# Mutating a nanobody against a CXXX repeat peptide modification system protein

The target was a CXXX repeat peptide modification system protein from Bacillota, or possibly one domain of it.

Target sequence: MDQKVVWELSEEDSNEIQDLFERKIALENLVKIVDLKDSDIYEKLLKDYGKTIREFEDWWKTKSSEYKWEGSNWWVDFTKNQVLTKV

Starting nanobody, numbered sequentially along the chain: QVQLQESGGGLVQAGGSLRLSCAASGRSGRIIFMGWFRQAPGTEREFVAAIIGPIGKPYYADSVKGRFTISIDKAKNTVYLQMNSLKPEDTAVYYCAAETLRLKSYKEYYWGQGTQVTVSS

The predicted pose of the binder on its target:
Amino acid sequence: MDQKVVWELSEEDSNEIQDLFERKIALENLVKIVDLKDSDIYEKLLKDYGKTIREFEDWWKTKSSEYKWEGSNWWVDFTKNQVLTKV
Amino acid sequence: QVQLQESGGGLVQAGGSLRLSCAASGRSGRIIFMGWFRQAPGTEREFVAAIIGPIGKPYYADSVKGRFTISIDKAKNTVYLQMNSLKPEDTAVYYCAAETLRLKSYKEYYWGQGTQVTVSS
């Protein structure tokens, strides 16, 4: 896959999006293995998952608008605290 | 690989308490989920409680809310389940589960071998 670095994140910004990403993944996977007959916990997990997705997407929208990153699809390399895009 | 080791199960009278522990060892990246599931004979495995994300937000099944408390010691990668006001319906094998995330990839869930909790009336 061809890619290029478009931004170097501060440690604070990198931690923020990493926390959101980790919560998103954990909730997504937990929803798959919770018994659907326990509808109250299932609904709470779906609600929190939806909120986490919105926060995650809002972070990308805010940062991409503020810094005007090149490209249209971005992701983070958490090893290097870099934002990348596909070329 | 992550290995999960449960302890603290046993036999207890209804109304009593037990504390389960699950220690995670090995190297697999960051632990993003730790929690407990249980399975009684003839039933499907069901969710009990979990801690999710870096800030450790707890989640509980409705059947255990107010009676069970999950906590974590992040320095030891150990999750605890304090089980109070136990009922015969809590009788099950309790399984520890964890999910890890490497910075460039996902990992699947890891499961312990289980610890028996038996609540007599």

Every structure and binding outcome described here was predicted by computation, and none was measured.

## Step 1: I32→L and I52→V

The bottom line on I32→L in CDR1 and I52→V in CDR2 was improved predicted binding. Leucine lay against target E22, I25 and A26, as isoleucine had. The shorter valine kept target L27 but lost L30. Nearby, binder F33 reached target I33, and binder Y109 gained a hydrogen bond to the backbone of target N29. Reshaping these nonpolar side chains may have let their neighbours settle better. Both mutations were kept in the template, the best design so far and the basis for the next step.

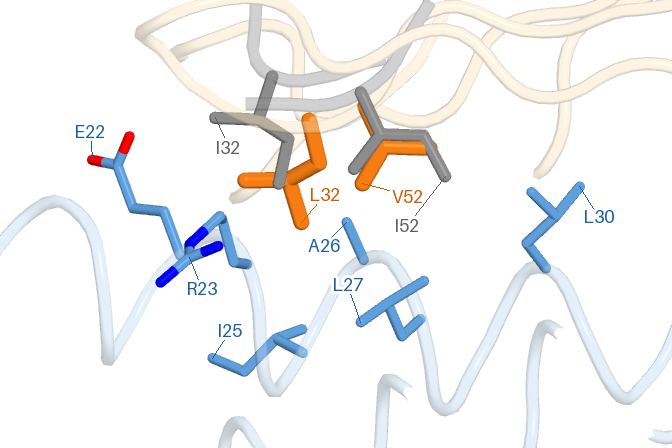
I32→L and I52→V near target E22, A26, L27 and L30, with old side chains gray, new ones orange and target residues blue. In every panel, a dashed line is a polar contact in that particular model; some don't hold up in repeat predictions, and the text doesn't count them.

## Step 2: L32→F, F33→L, G53→Y and Y109→K

Carrying L32→F, F33→L, G53→Y and Y109→K, the binder was essentially unchanged in predicted binding. F32 preserved the leucine's contacts, while L33 held target L30 and exchanged I33 for A26. In CDR2, Y53 found no stable partner. In CDR3, K109 lost the hydrogen bond to target N29 and only grazed I33. New contacts from binder F47 and A50 to target L30 may have compensated. The template was retained.

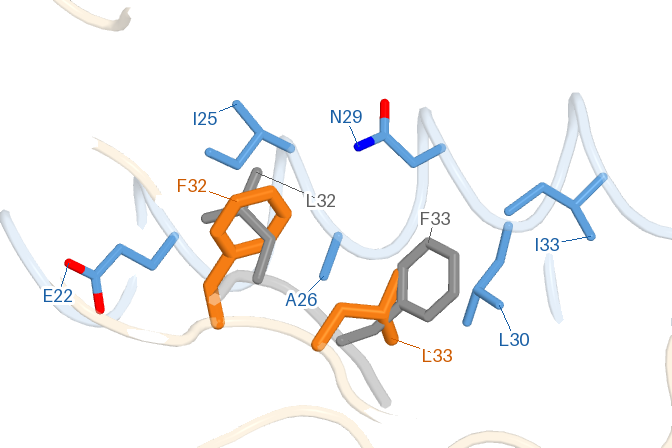
L32→F and F33→L beside target I25, A26, L30 and I33.

## Step 3: L32→R, P54→A, L101→Y and Y109→W

The variant with L32→R, P54→A, L101→Y and Y109→W was a worse predicted binder than the template and was dropped. Its pose shifted. R32 lost target A26, and W109 kept target I33 but lost N29. In CDR2, A54 traded packing on target D19 and E22 for a backbone hydrogen bond to D19. Y101 in CDR3 gained target F21 and E22, evidently without making up for the other changes.

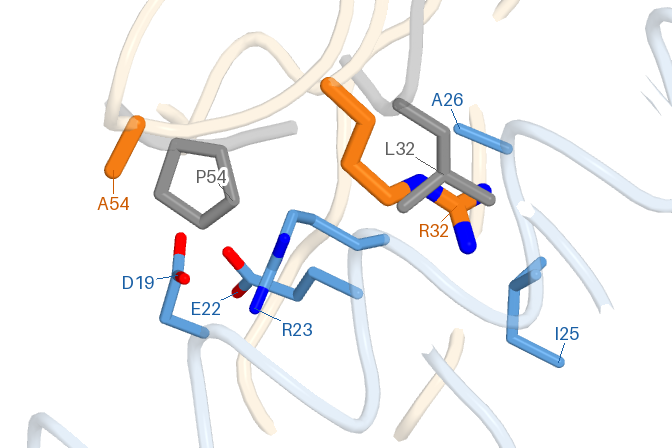
L32→R and P54→A near target D19, E22, I25 and A26.

## Step 4: R30→G, L32→I, P54→V and K57→I

With R30→G, L32→I, P54→V and K57→I, affinity was expected to fall, so the template stood. The salt bridges from R30 in CDR1 to target E22 and from K57 in CDR2 to target D48 disappeared. I32 matched the leucine's contacts, but V54 only brushed target D19 and E22. Losing positive partners for these acidic residues was a plausible cost, though no mutation was tested alone.

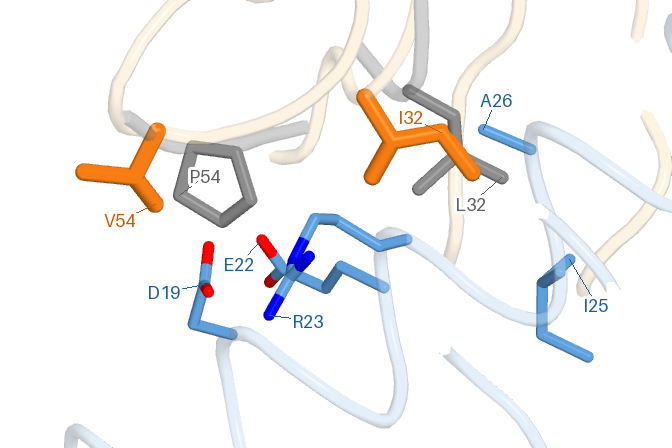
L32→I and P54→V near target D19, E22, I25 and A26.

## Step 5: R30→Y, G53→S, Y59→K and L101→I

Against the template, R30→Y, G53→S, Y59→K and L101→I were predicted to leave a far poorer binder, and none was kept. No reliable pose emerged, so only the old contacts offered clues. G53 and L101 had scarcely touched the target, but R30 had paired with target E22. Y59 in CDR2 had rested against target L27, I41, K44, L45 and D48, hydrogen bonding to the last. Lysine could hardly mimic that broad ring, and would have brought positive charge near target K44.

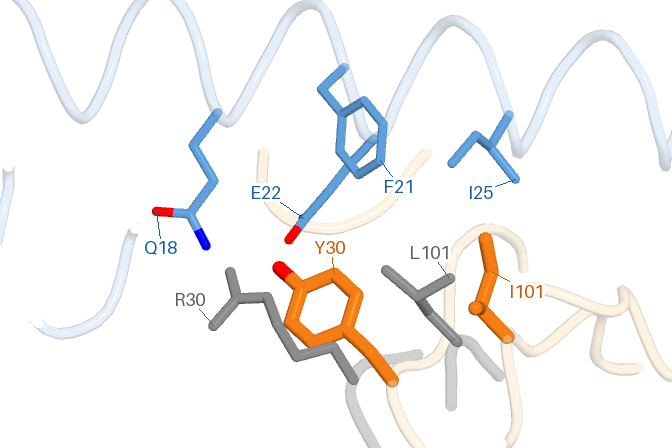
R30→Y and L101→I laid onto the template's pose, near target F21, E22 and I25.

## Step 6: P54→N and K57→N

P54→N and K57→N probably made little difference to predicted binding, and the template stayed. N54 merely grazed target D19, and N57 made no lasting contact. The salt bridge to target D48 thus seemed dispensable, perhaps because removing the lysine also relieved repulsion from target K44.

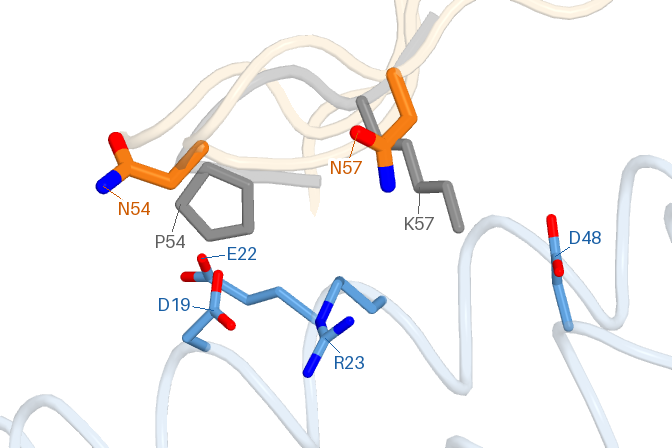
P54→N and K57→N near target D19, E22 and D48.

## Step 7: L32→N, A50→S, Y59→H and Y109→F

For L32→N, A50→S, Y59→H and Y109→F, the verdict was much poorer predicted binding. The variant could not be placed with confidence and was discarded. Asparagine and serine put polar groups where L32 had met target I25 and A26 and where A50, in CDR2, had approached target L30. Histidine shortened the reach of Y59, and F109 lacked the tyrosine's hydroxyl. Any of these could have contributed.

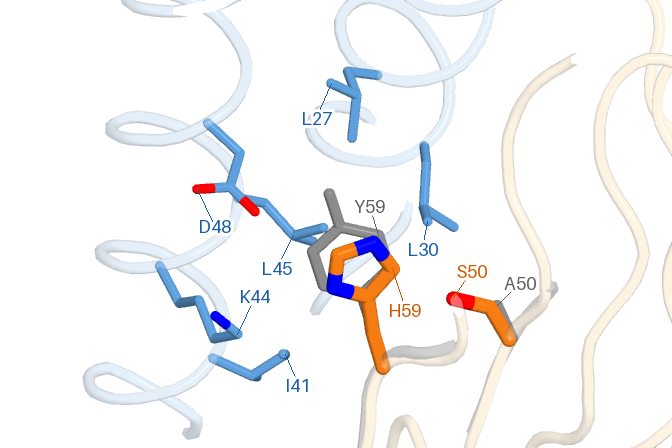
Y59→H and A50→S laid onto the template's pose, near target L27, L30, L45 and D48.

## Step 8: R30→Y, F33→N, V52→Y and Y59→V

Bearing R30→Y, F33→N, V52→Y and Y59→V, the binder was severely impaired in predicted binding, and the template remained. Again there was no trustworthy pose. The mutations removed the charge facing target E22, the ring on target L30 and I33, and the ring beside target L45 and D48, while adding bulk near target L27. The damage could not be assigned to any one of them.

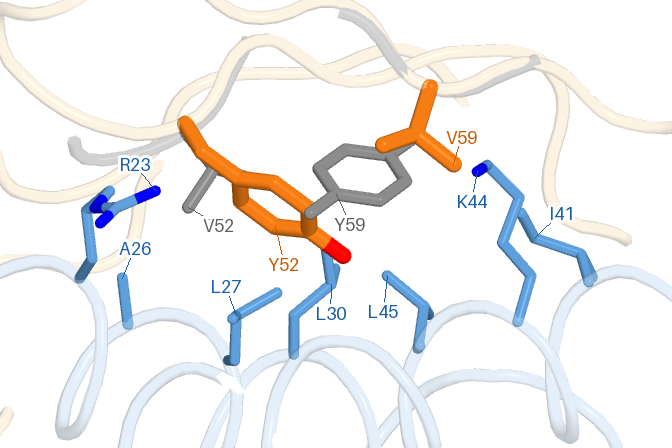
Y59→V and V52→Y laid onto the template's pose, near target L27, L30, I41 and L45.

## Step 9: K107→S and Y109→I

The variant with K107→S and Y109→I, both in CDR3, was a better predicted binder and became the template. Lysine had only skimmed target N29, whereas serine formed a hydrogen bond to it. Isoleucine gave up the tyrosine's contacts with N29 but stayed on target I33. Binder F33 also gained target A26, and binder S105 gained target F21. The pair may have divided the work well, with a small polar group for the amide and a hydrocarbon for the nonpolar surface.

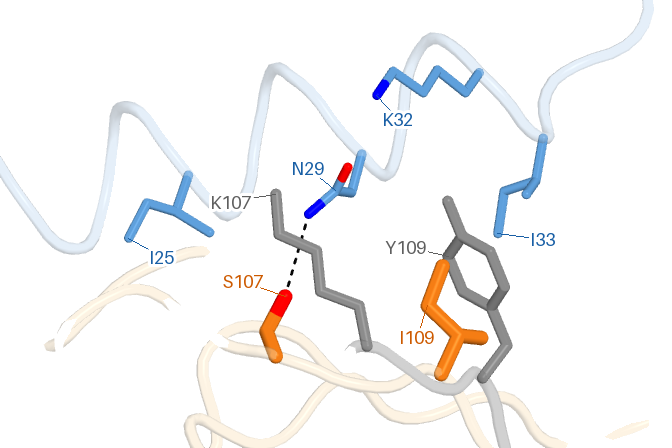
Y109→I and K107→S beside target N29, K32 and I33.

## Step 10: K104→I and S105→R

With K104→I and S105→R in CDR3, affinity was expected to hold about steady. I104 touched target F21 as lightly as lysine had, and R105 lost the serine's contact with it. This part of the loop appeared to contribute little, and neither mutation was adopted.

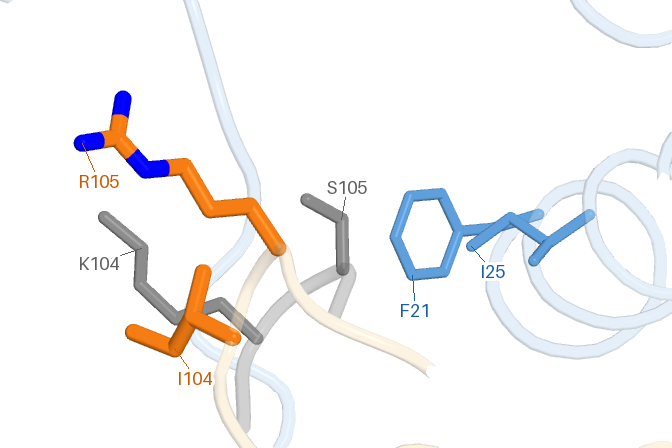
S105→R and K104→I near target F21 and I25.

## Step 11: P54→Y, E99→Q, K104→F and S105→T

P54→Y, E99→Q, K104→F and S105→T were predicted to leave the binder about equal to the template, which was retained. Y54 spread over target N15, Q18, D19 and E22, adding hydrogen bonds, and F104 settled on target F21. However, Q99 in CDR3 lost the hydrogen bond to target N29, T105 left F21, and binder F33 let go of target I33. Gains at the edge may have been cancelled by losses nearer the centre.

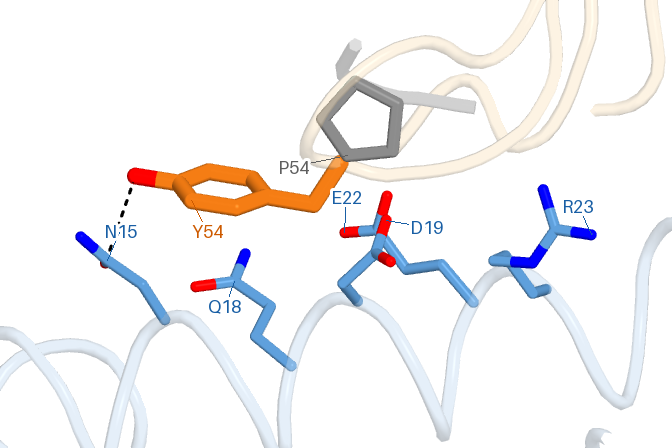
P54→Y beside target N15, Q18, D19 and E22.

## Step 12: F33→I and S105→I

F33→I and S105→I probably impaired binding, according to the prediction, and were rejected. The phenylalanine had spanned target A26, L30 and I33, but isoleucine reached only A26. Binder L32 and V52 also lost target I25 and L27, respectively, and I105 only brushed target F21 and F78. A side chain branched close to the backbone may have been too compact to replace the ring.

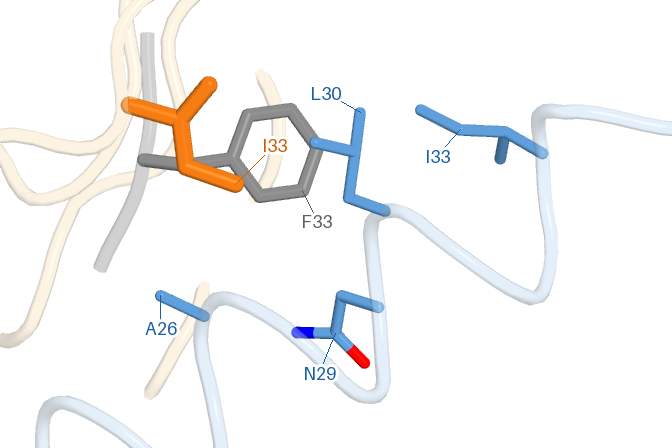
F33→I facing target A26, N29, L30 and I33.

## Step 13: R30→K and A50→W

The net result of R30→K and A50→W was far poorer predicted binding, so the template stood. Lysine preserved the salt bridge to target E22. Tryptophan reached target L30, V34 and L45, where alanine had barely met L30, while framework W111 lost target I33. These contacts did not explain so large a decline, although crowding by the new ring was one possibility.

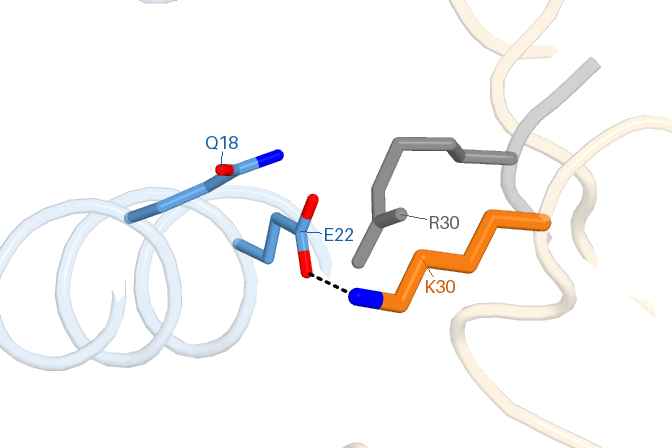
R30→K beside target Q18 and E22.

## Step 14: L32→Y and P54→D

Carrying L32→Y and P54→D, the binder was greatly weakened in predicted binding, and both were discarded. Y32 abandoned target E22, I25 and A26 for L27, L30 and a hydrogen bond to D48, suggesting a different binding arrangement. D54 only grazed target R23. Its negative charge may have been unwelcome where proline had lain against the acidic target residues D19 and E22.

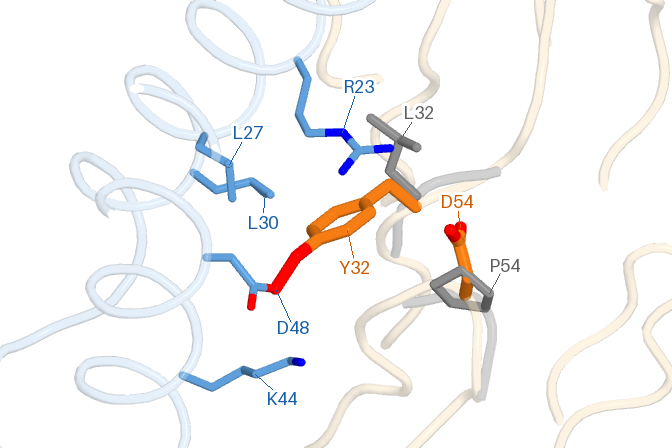
L32→Y and P54→D, with the old binder laid onto the new pose, near target R23, L27, L30 and D48.

## Step 15: A50→V, V52→T, S105→V and S107→A

The variant with A50→V, V52→T, S105→V and S107→A was modelled as a worse binder than the template and was set aside. V50 gained firmer contact with target L30, but the more polar T52 lost target L27, and V105 lost target F21. Alanine at 107 had no hydroxyl to bond with target N29. That loss fitted a useful role for the serine without proving one.

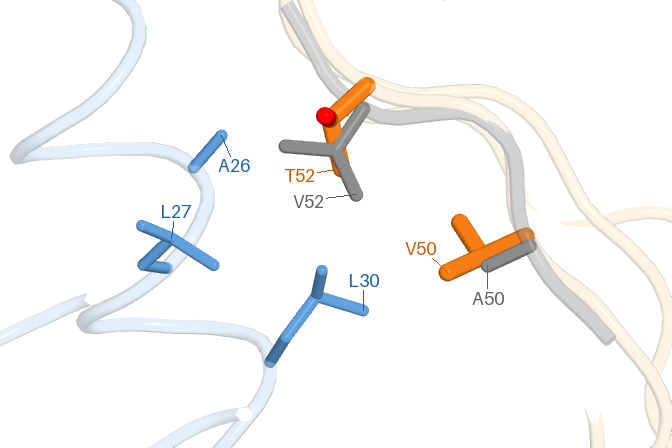
V52→T and A50→V near target A26, L27 and L30.

## Step 16: G29→F, I55→S, E99→N and Y106→R

With G29→F, I55→S, E99→N and Y106→R, affinity was expected to rise, and all four entered the template. N99 kept the packing and hydrogen bond to target N29, now without a negative charge. Position 29 in CDR1 and position 106 in CDR3 made no steady contact before or after, and S55 in CDR2 only skimmed target R23. Elsewhere, binder F33 gained target N29, A50 gained L30 and P54 gained R23, while V52 lost L27. The contacts gave no clear cause, though a more positive binder might have suited this acidic target.

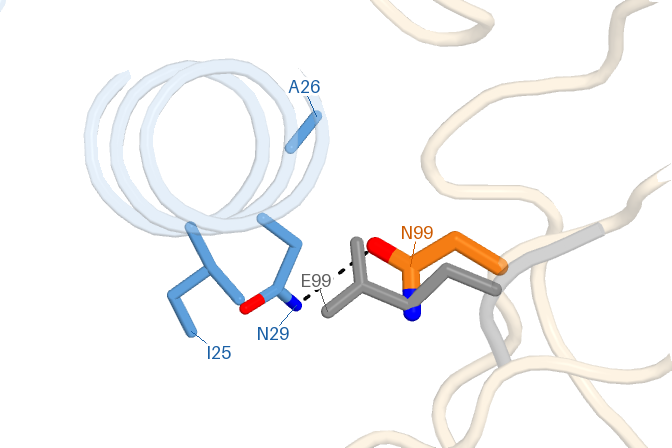
E99→N beside target I25, A26 and N29.

## Step 17: F33→S and L101→M

Against the template, F33→S and L101→M were predicted to give a poorer binder, and neither was kept. Serine scarcely reached target A26 and L30, where the ring had covered A26, N29, L30 and I33. Binder I109 and W111 also lost target I33. Methionine gained target F21 and I25, apparently too little to offset the loosening of this nonpolar cluster.

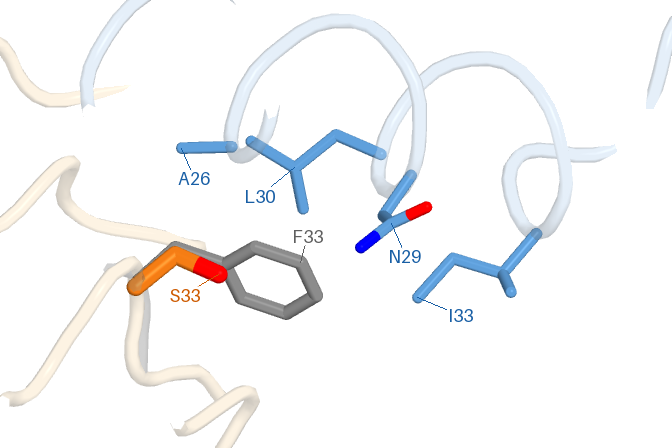
F33→S facing target A26, N29, L30 and I33.

## Step 18: R30→K and L103→V

R30→K and L103→V probably left predicted binding about the same, and the template stayed. K30 again paired with target E22. The shorter V103 in CDR3 drew back from target T79, and binder I109 lost target I33. Lysine's apparent tolerance here cast suspicion on A50→W in step 13, although that mutation was never tested alone.

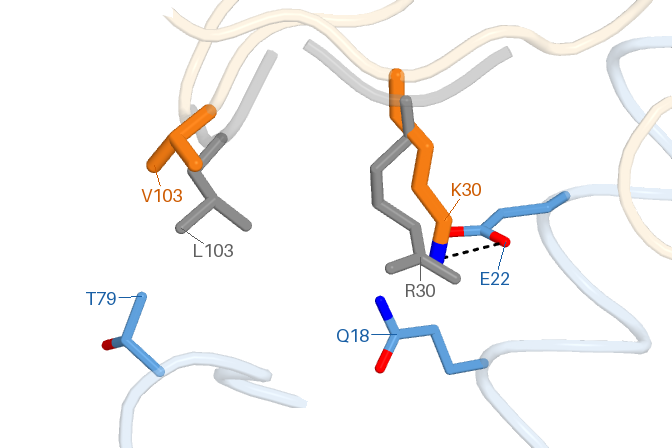
R30→K and L103→V with target Q18, E22 and T79.

## Step 19: P54→K and Y59→I

The bottom line on P54→K and Y59→I was poorer predicted binding, so both were rejected. K54 lost the proline's packing on target E22 and R23. I59 kept only target L45 and could not hydrogen bond to D48, and the salt bridge from binder K57 to that residue vanished too. Hydrophobicity alone seemed unable to replace the tyrosine's breadth and hydroxyl.

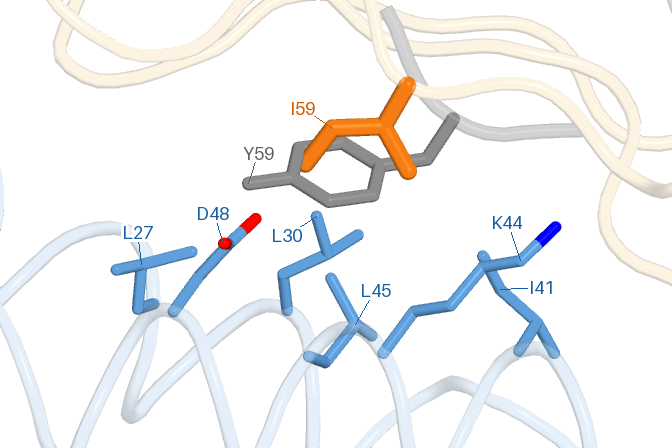
Y59→I among target L27, I41, K44, L45 and D48.

## The final design

The best design came from step 16 and carried G29→F, I32→L, I52→V, I55→S, E99→N, Y106→R, K107→S and Y109→I. It was predicted to bind far better than the starting nanobody, with moderate confidence in the modelled interface.

Final sequence: QVQLQESGGGLVQAGGSLRLSCAASGRSFRILFMGWFRQAPGTEREFVAAIVGPSGKPYYADSVKGRFTISIDKAKNTVYLQMNSLKPEDTAVYYCAANTLRLKSRSEIYWGQGTQVTVSS

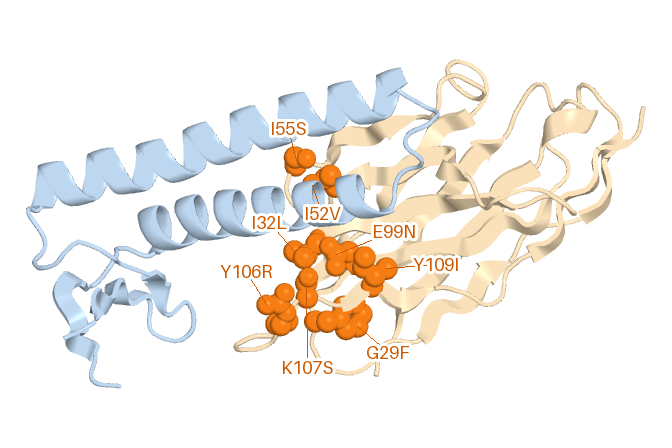
The final complex, with the target pale blue, the binder pale orange and side chains that differ from the start shown as orange spheres.

## What the target wanted from a binder

The predictions favored nonpolar cover for a largely helical face, with polar partners at selected points. Because mutations always came in groups, each preference was an inference.

Binder Y59 carried the contacts around target L27, I41, L45 and D48, and every variant replacing it fared worse. Position 33 favored a large hydrophobic side chain over target A26, L30 and I33: phenylalanine, or perhaps leucine. Leucine suited position 32 against target I25 and A26, with phenylalanine tolerated. Framework F37, F47 and W111, together with I109, covered target I33, V34 and I41.

Among polar contacts, the predictions favored arginine or lysine at binder position 30 for target E22, and short hydrogen-bonding side chains at 99 and 107 for target N29. Positions 57 and 104 appeared more forgiving.

The changes to avoid were replacing Y59, removing the charge at 30, putting strongly polar residues at 32 or 33, adding bulk at 50 or 52, and placing a charge at 54. Extra contacts alone did not ensure better predicted binding.